# Side-chain changes in a nanobody against a DUF995 domain-containing protein

The target was a DUF995 domain-containing protein from Burkholderiaceae.

Target sequence, possibly a single domain of the protein: MIGVLLLAGAALAQTSPANKPIESTHRAGPNGLEGWIESYPFEDGQSYPTTLVIAQGRYVIRRIKGDPFVWRWMFWENGKQVAYQTGSLHFNLWCVLVDIPSGRELAHHDCYRELADDAPAWVKSLQDAR

Starting nanobody (VHH), numbered sequentially along the chain like the target: QVQLQESGGGLVQAGGSLRLSCAASGSISSFLEMGWYRQAPGKQRELVAHSAVGGPNNYADSVKGRFTISRDNAKNTVYLQMNSLKPEDTAVYYCNAAYVDPDADVYEYWGQGTQVTVSS

Predicted starting complex, target first:
């Protein structure tokens, strides 16, 4: 009888996989990397971009969730890193740099306001990314 | 093709109320963000109120507590309820909407504006 209640509680917390995300165009990166955006449905019934997915070969190696959304993104440092924008387009837009092997955030920068001339190169490049 | 049409502007005495409406027409059935901006003579356009899916409504400090933004997704329409109006609220009010496509590309649309005049 040990553990049965815990398994039942976990099963009740599980959601159905019925809602498949909408995928953006996959972009190829260095060294067999690729990345794309997954969009999930919100309360209005439409799907919005919440997750940046990084894969290598046939394996997903990173899933980066926005707060709440992911906008522009790019590979950086020959695919060792990925940079992305998150937050609100008209309020609190942030640029974030992530180490792909570890998944650790390396840096972040305010990207809502006009960038200073001495802003980091990865921030300036991300502002021009498509 | 998307068009935004504002309505509900006009002349009102200070302390009065107006309700602005912005109806979106065209092929886009849902917008991530819709909002209201205003521009007074000789001033730059400023954000008034902003409504986004997945987040709280946001307001300029000068209108907090007096203005309320709301949406009717079935009509693809955003509203601005303006109470306790002041002469400083006199401006042309513009509707703004942002659409996000499946590639996470953002497209913005603007209305032509509706005049609000608050007399002292």
């Amino acid at each position: 009888m040990i553990g049965v209640l815990l398994l039942a509680g976990a099963a009740l917390a599980q959601t159905s996989p019925a809602n498949k995300p909408i995928e953006s165009t996959h972009r190829a990166g260095p060294n067999g990397l690729e990345g794309w955006i997954e969009s999930y449905p919100f309360e209005d019934g439409q799907s919005y971009p919440t997750t940046l997915v990084i894969a290598q070969g046939r394996y997903v190696i990173r899933r980066i969730k926005g707060d709440p959304f992911v906008w522009r993104w790019m590979f950086w440092e020959n695919g060792k890193q990925v940079a992305y924008q998150t937050g609100s387009l008209h309020f609190n837009l942030w640029c974030v740099l992530v180490d792909i092997p570890s998944g650790r955030e390396l840096a972040h920068h305010d990207c809502y306001r006009e960038l200073a001339d001495d802003a980091p190169a990865w921030v300036k490049s991300l502002q021009d990314a498509r | 093709q998307v068009q935004l049409q504002e309505s509900g502007g006009g002349l009102v005495q200070a302390g009065g109320s107006l309700r602005l409406s912005c109806a979106a027409s065209g092929s886009i059935s849902s917008f991530l963000e819709m909002g209201w901006y205003r521009q007074a003579p000789g001033k730059q356009r400023e954000l008034v109120a902003h409504s986004a899916v997945g987040g709280p409504n946001n307001y300029a400090d000068s209108v907090k507590g007096r203005f309320t933004i709301s949406r009717d997704n079935a009509k693809n329409t955003v509203y601005l309820q303006m109470n306790s109006l002041k002469p400083e609220d006199t401006a042309v009010y513009y509707c703004n909407a942002a659409y996000v496509d499946p590639d996470a590309d953002v497209y913005e649309y603007w209305g032509q504006g509706t005049q609000v005049t608050v007399s002292s």

Nothing was tested at the bench, and all structures and effects on binding described here are computed predictions.

## CDR2 and the target's aromatic residues

The first mutant, N58T in CDR2, was predicted to be tolerated, with no real gain or loss. Asparagine had packed against the target's F91, whereas the shorter, branched threonine only grazed it. Small shifts elsewhere, including a new hydrogen bond from binder H50 to target S88, may have compensated. The starting design was kept.

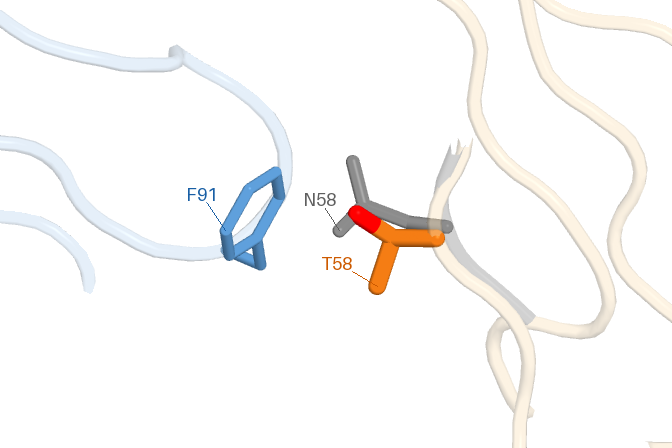
N58T beside target F91, with the old side chain in gray, the new one in orange and target residues in blue. The close-ups each come from a single predicted structure, whose polar contacts are dashed; the text follows the consensus of the predictions, so the two can differ.

With V53Y, also in CDR2, predicted binding was weaker. Valine had rested against the target's F42 and Y48, and the tyrosine mutant could not be placed with confidence. A small hydrophobic side chain may fit these rings where a large one cannot, although the uncertain structure left this a conjecture.

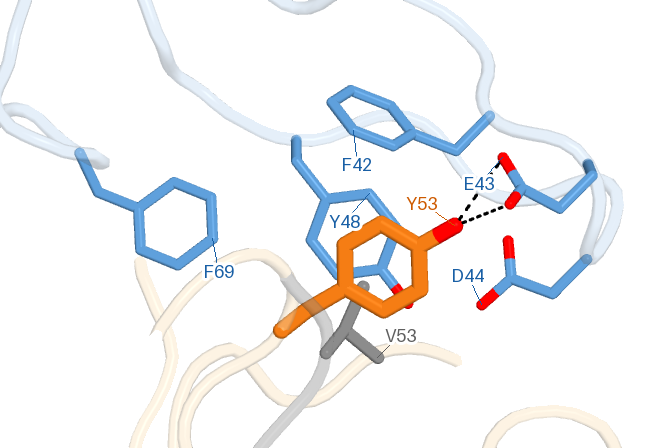
V53Y with target F42, E43, D44, Y48 and F69.

## CDR1 and the surroundings of target H90

Changing E33 of CDR1 to methionine (E33M) made little difference to the prediction. Glutamate had both lain against the target's H90 and hydrogen-bonded to it, and methionine retained only the packing. In this background, a long, flexible side chain appeared sufficient without the charge. The change was not carried forward.

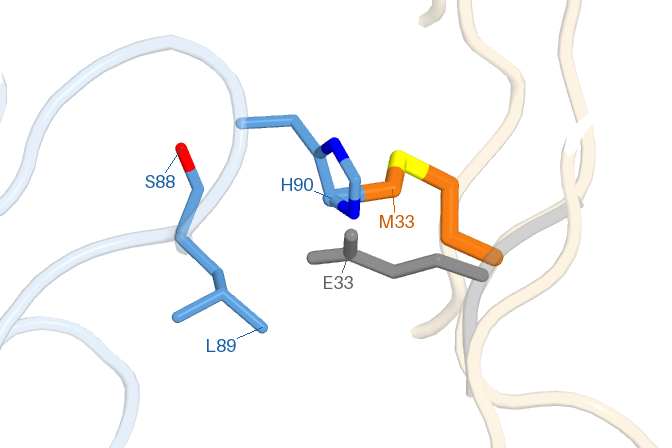
E33M with target S88, L89 and H90.

The CDR3 mutant E108G came out behind in the prediction. Glycine removed a carboxylate that had hydrogen-bonded to target H90, and no reliable binding arrangement emerged. The loss of that bond was a plausible cause, though the flexibility of glycine could also have unsettled the loop.

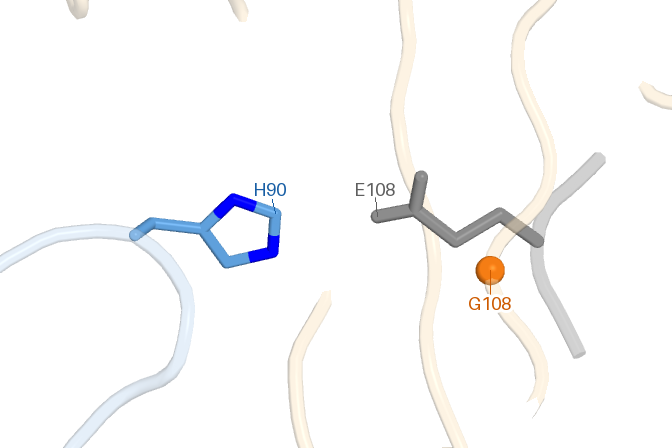
E108G beside target H90.

S30R, in CDR1, was predicted to be advantageous and became the best design so far. Serine had touched the target's Q46 and hydrogen-bonded to its Y48, while arginine kept only the contact with Q46. Elsewhere, binder L32 reached target P49, and binder E33 and the framework residue Y37 bonded to the backbone of target H90, although CDR3 gave up some contact with target T25 and L89. The benefit may have come from this resettling. A positive charge near the target's acidic D44 could also have helped, but no salt bridge was seen.

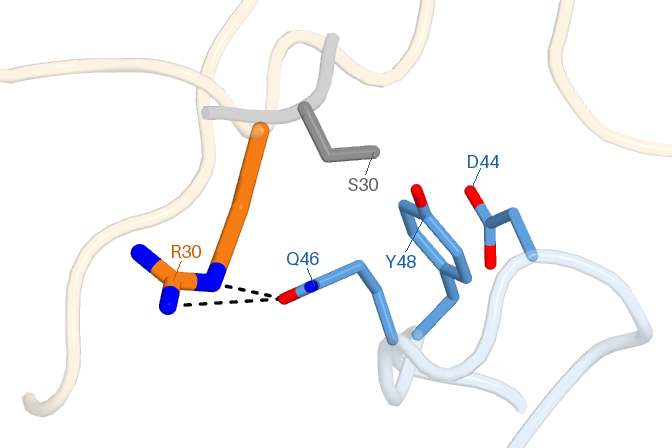
S30R with target D44, Q46 and Y48.

On this new background, E33L was predicted to be severely damaging. Glutamate had by then been packing against target W71 and S88 and hydrogen-bonding to S88 and the backbone of L89 and H90. Leucine could supply none of those bonds, and the modelled complex became unreliable. Since methionine had been tolerated, loss of polarity alone was an incomplete explanation. The branched leucine may have fitted less well, or glutamate may have mattered more once S30R was present. The mutant was discarded.

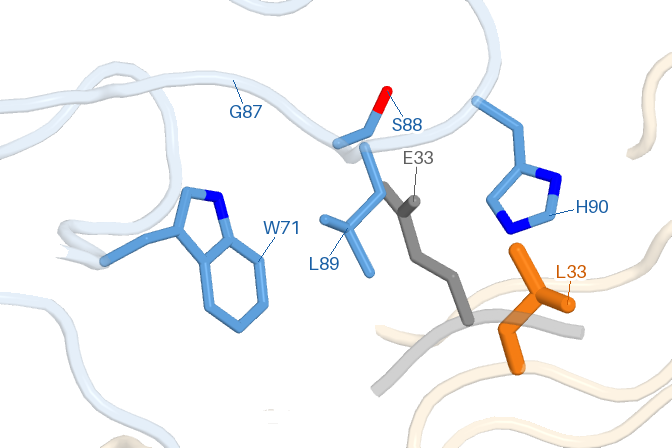
E33L with target W71, G87, S88, L89 and H90.

## The CDR3 loop and neighbouring CDR2

Predicted binding was stronger with A104V in CDR3, which joined S30R in the best design so far. Alanine had packed against target I37 and made a backbone hydrogen bond to target R27, yet valine merely brushed target R130. The loop sat differently: binder P102 took over the contact with target I37, and binder D103 met target S24, while backbone bonds from these residues to target T25 and R27 disappeared. Binder Y37 also gained a hydrogen bond to target H90. Valine's own contacts did not explain the gain, which may have reflected the new placement of the loop.

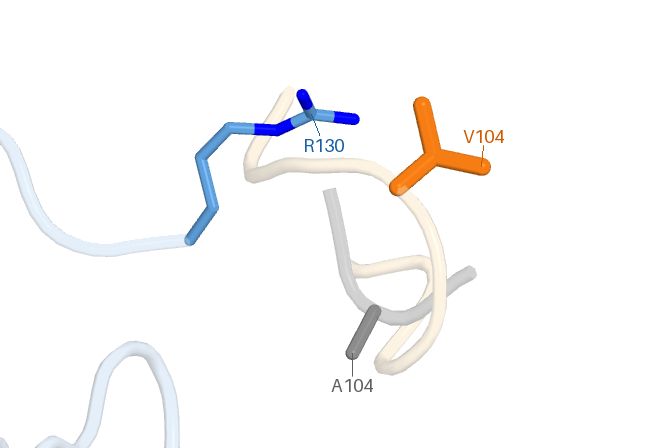
A104V near target R130, with the old binder laid onto the new pose.

A52V in CDR2 left the prediction essentially unchanged. Alanine had made no lasting contact with the target, whereas valine reached its F69, and a salt bridge appeared between binder D105 and target R130. There seemed to be room for the larger side chain, but the added contacts brought no evident benefit, and alanine was retained.

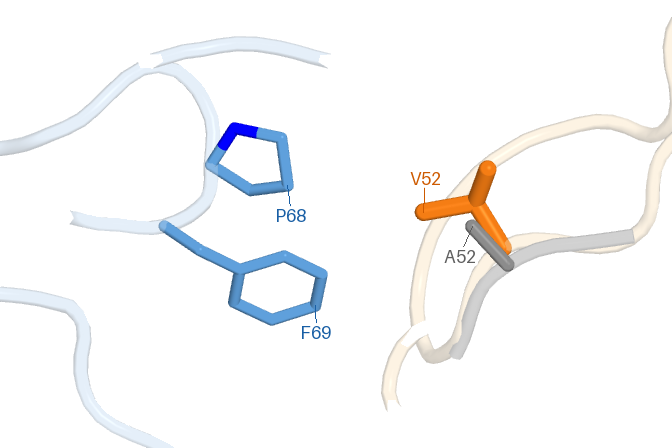
A52V with target P68 and F69.

Despite being a conservative change, D103E in CDR3 came out behind in the prediction. Aspartate and glutamate both packed against target S24 and T25 and hydrogen-bonded to the side chain and backbone of T25. The contacts therefore offered no explanation. One possibility was that the longer, more mobile glutamate paid a higher price to hold the same bonds.

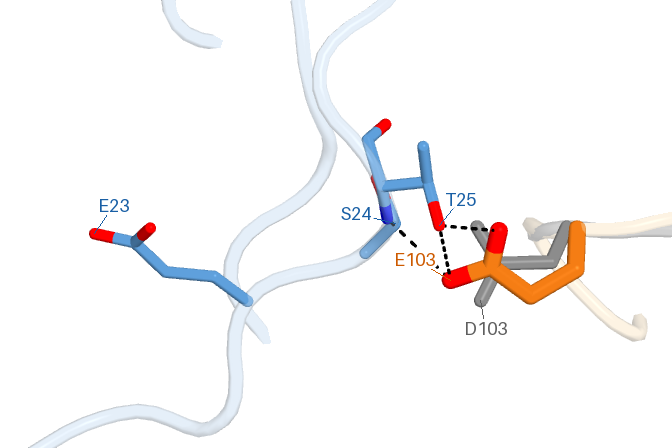
D103E with target E23, S24 and T25.

The CDR3 change A98L was predicted to be damaging. Alanine had sat against target W71, and leucine leaned on target H90 instead. Binder E33 lost its packing against target W71 and S88, and binder L32 left target P49. New contacts, from binder R30 to target D44 and from binder P102 to target I22, did not make up the difference. Leucine may have reached too far into a crowded region and displaced its neighbours.

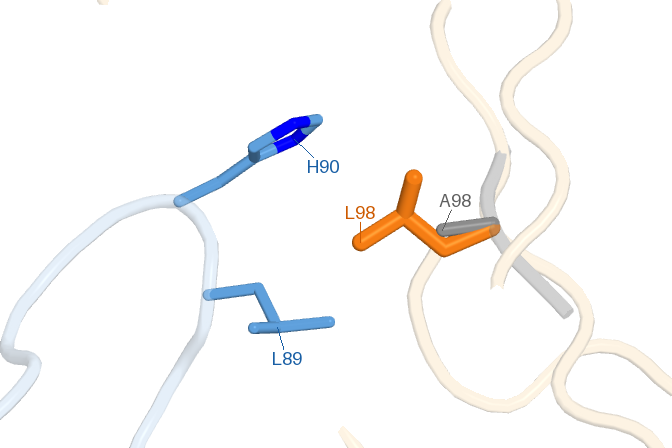
A98L with target L89 and H90, the old binder being laid onto the new pose.

At the next position in CDR3, Y99D was tolerated in the prediction but offered no advantage. Tyrosine and aspartate alike made only glancing contact with target W71. That a large aromatic residue could give way to a small acidic one suggested that this side chain contributed little to the interface. Tyrosine stayed in place.

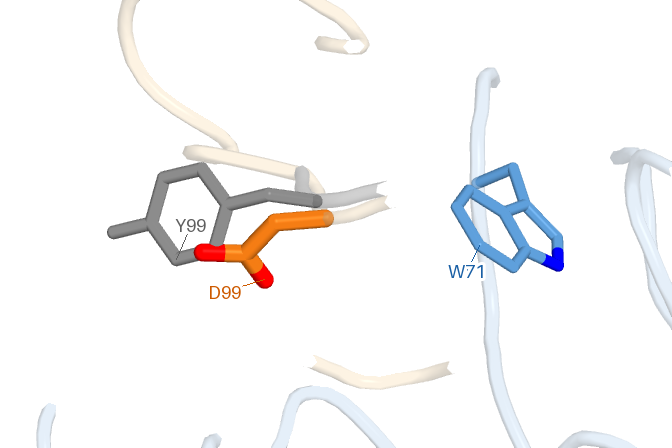
Y99D beside target W71.

A98V came out ahead in the prediction and was added to S30R/A104V. Valine gave up alanine's packing against target W71 and only skimmed target L89 and H90. The more telling difference was at binder V104, which now packed against target I37, P49 and W71. This came at the expense of contacts from binder L32 to target P49, binder E33 to target W71 and binder H50 to target S88. Read together with A98L, the result suggested that position 98 acted by shaping the loop: valine may have been large enough to seat CDR3 on the hydrophobic patch without intruding on target H90 as leucine had.

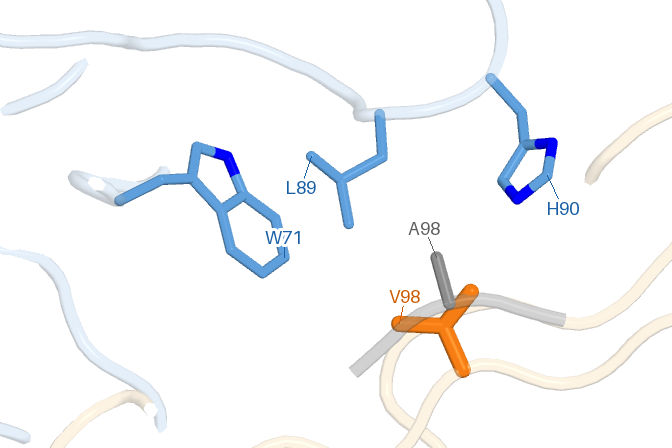
A98V with target W71, L89 and H90.

## The aromatic patch and the H90 site

In CDR1, L32I gave stronger predicted binding, making S30R/L32I/A98V/A104V the best design so far. Isoleucine packed against the same target residues as leucine, namely Y48, F69 and W71, and the only new contact was between binder R30 and target D44. Branching closer to the backbone may have matched the rings more snugly or steadied CDR1, but the contacts could not distinguish these explanations.

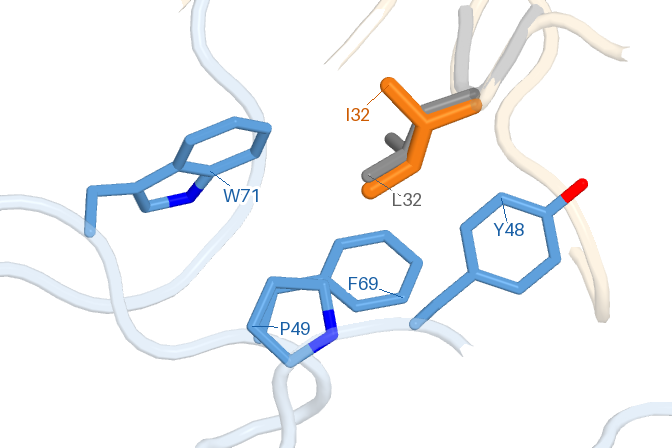
L32I with target Y48, P49, F69 and W71.

The prediction for E108Y, in CDR3, was of much weaker binding. Glutamate had still been hydrogen-bonding to target H90, and with tyrosine the binder had no dependable placement. Although tyrosine can form hydrogen bonds, its bulky, neutral ring was apparently a poor substitute for the carboxylate. The change was dropped.

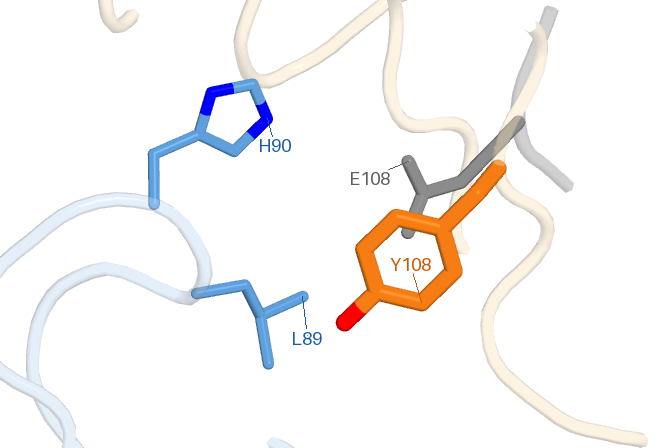
E108Y with target L89 and H90.

E108K also fell far behind in the prediction and was not kept. Lysine made no sustained contact with the target in place of glutamate's bond to H90. Binder Y37 lost its own bond to that histidine, and binder H50 left target F91. New hydrogen bonds, from binder E33 to target H90 and from binder H50 to target S88, did not compensate. As small, aromatic and basic replacements were all unfavourable, the simplest inference was that target H90 was best served by an acidic partner at position 108.

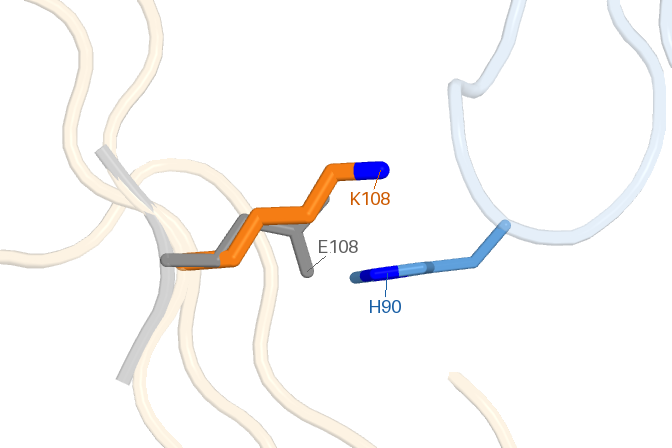
E108K beside target H90.

## The interface as a whole

The best design overall was S30R/L32I/A98V/A104V. Its predicted binding was much stronger than that of the starting nanobody, and its interface was modelled with confidence.

Final sequence: QVQLQESGGGLVQAGGSLRLSCAASGSISRFIEMGWYRQAPGKQRELVAHSAVGGPNNYADSVKGRFTISRDNAKNTVYLQMNSLKPEDTAVYYCNAVYVDPDVDVYEYWGQGTQVTVSS

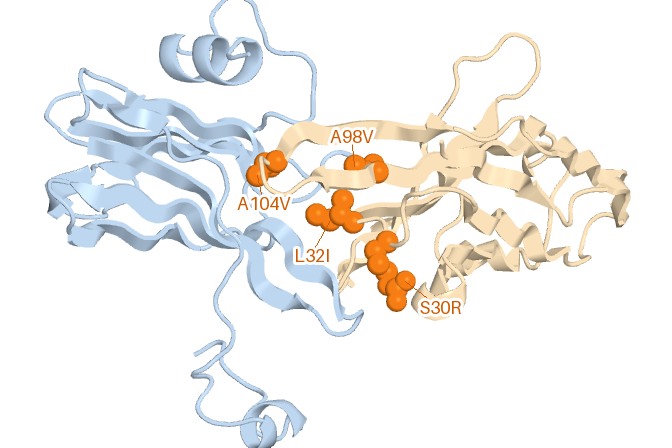
The whole final complex, with the target in pale blue, the binder in pale orange and the side chains that differ from the start as orange spheres.

The predictions favoured compact, branched hydrophobic side chains over the target's aromatic surface. Binder I32 covered target Y48, F69 and W71, and binder V53 met target F42 and Y48. In CDR3, V100, V104 and V106 gathered around target W71 and between them reached target I37, P49 and L89, with binder V98 apparently helping indirectly. At the edge, arginine was preferred to serine at binder position 30, against target D44 and Q46.

Around target H90, the predictions favoured polar partners, most clearly glutamate at binder position 108. Binder Y37 and N96 also hydrogen-bonded to this histidine, binder E33 bonded to target S88 and the backbone of L89, and binder H50, P56 and N58 lay against target F91. Opposite target T25, aspartate was preferred to glutamate at binder position 103.

Binder positions 52, 58 and 99 tolerated the changes tried, as position 33 did methionine in the starting design. The predictions argued against tyrosine at 53, leucine at 33 or 98, and glycine, tyrosine or lysine at 108. Overall, they favoured modest adjustments to hydrophobic shape that preserved the polar contacts with target H90 and T25.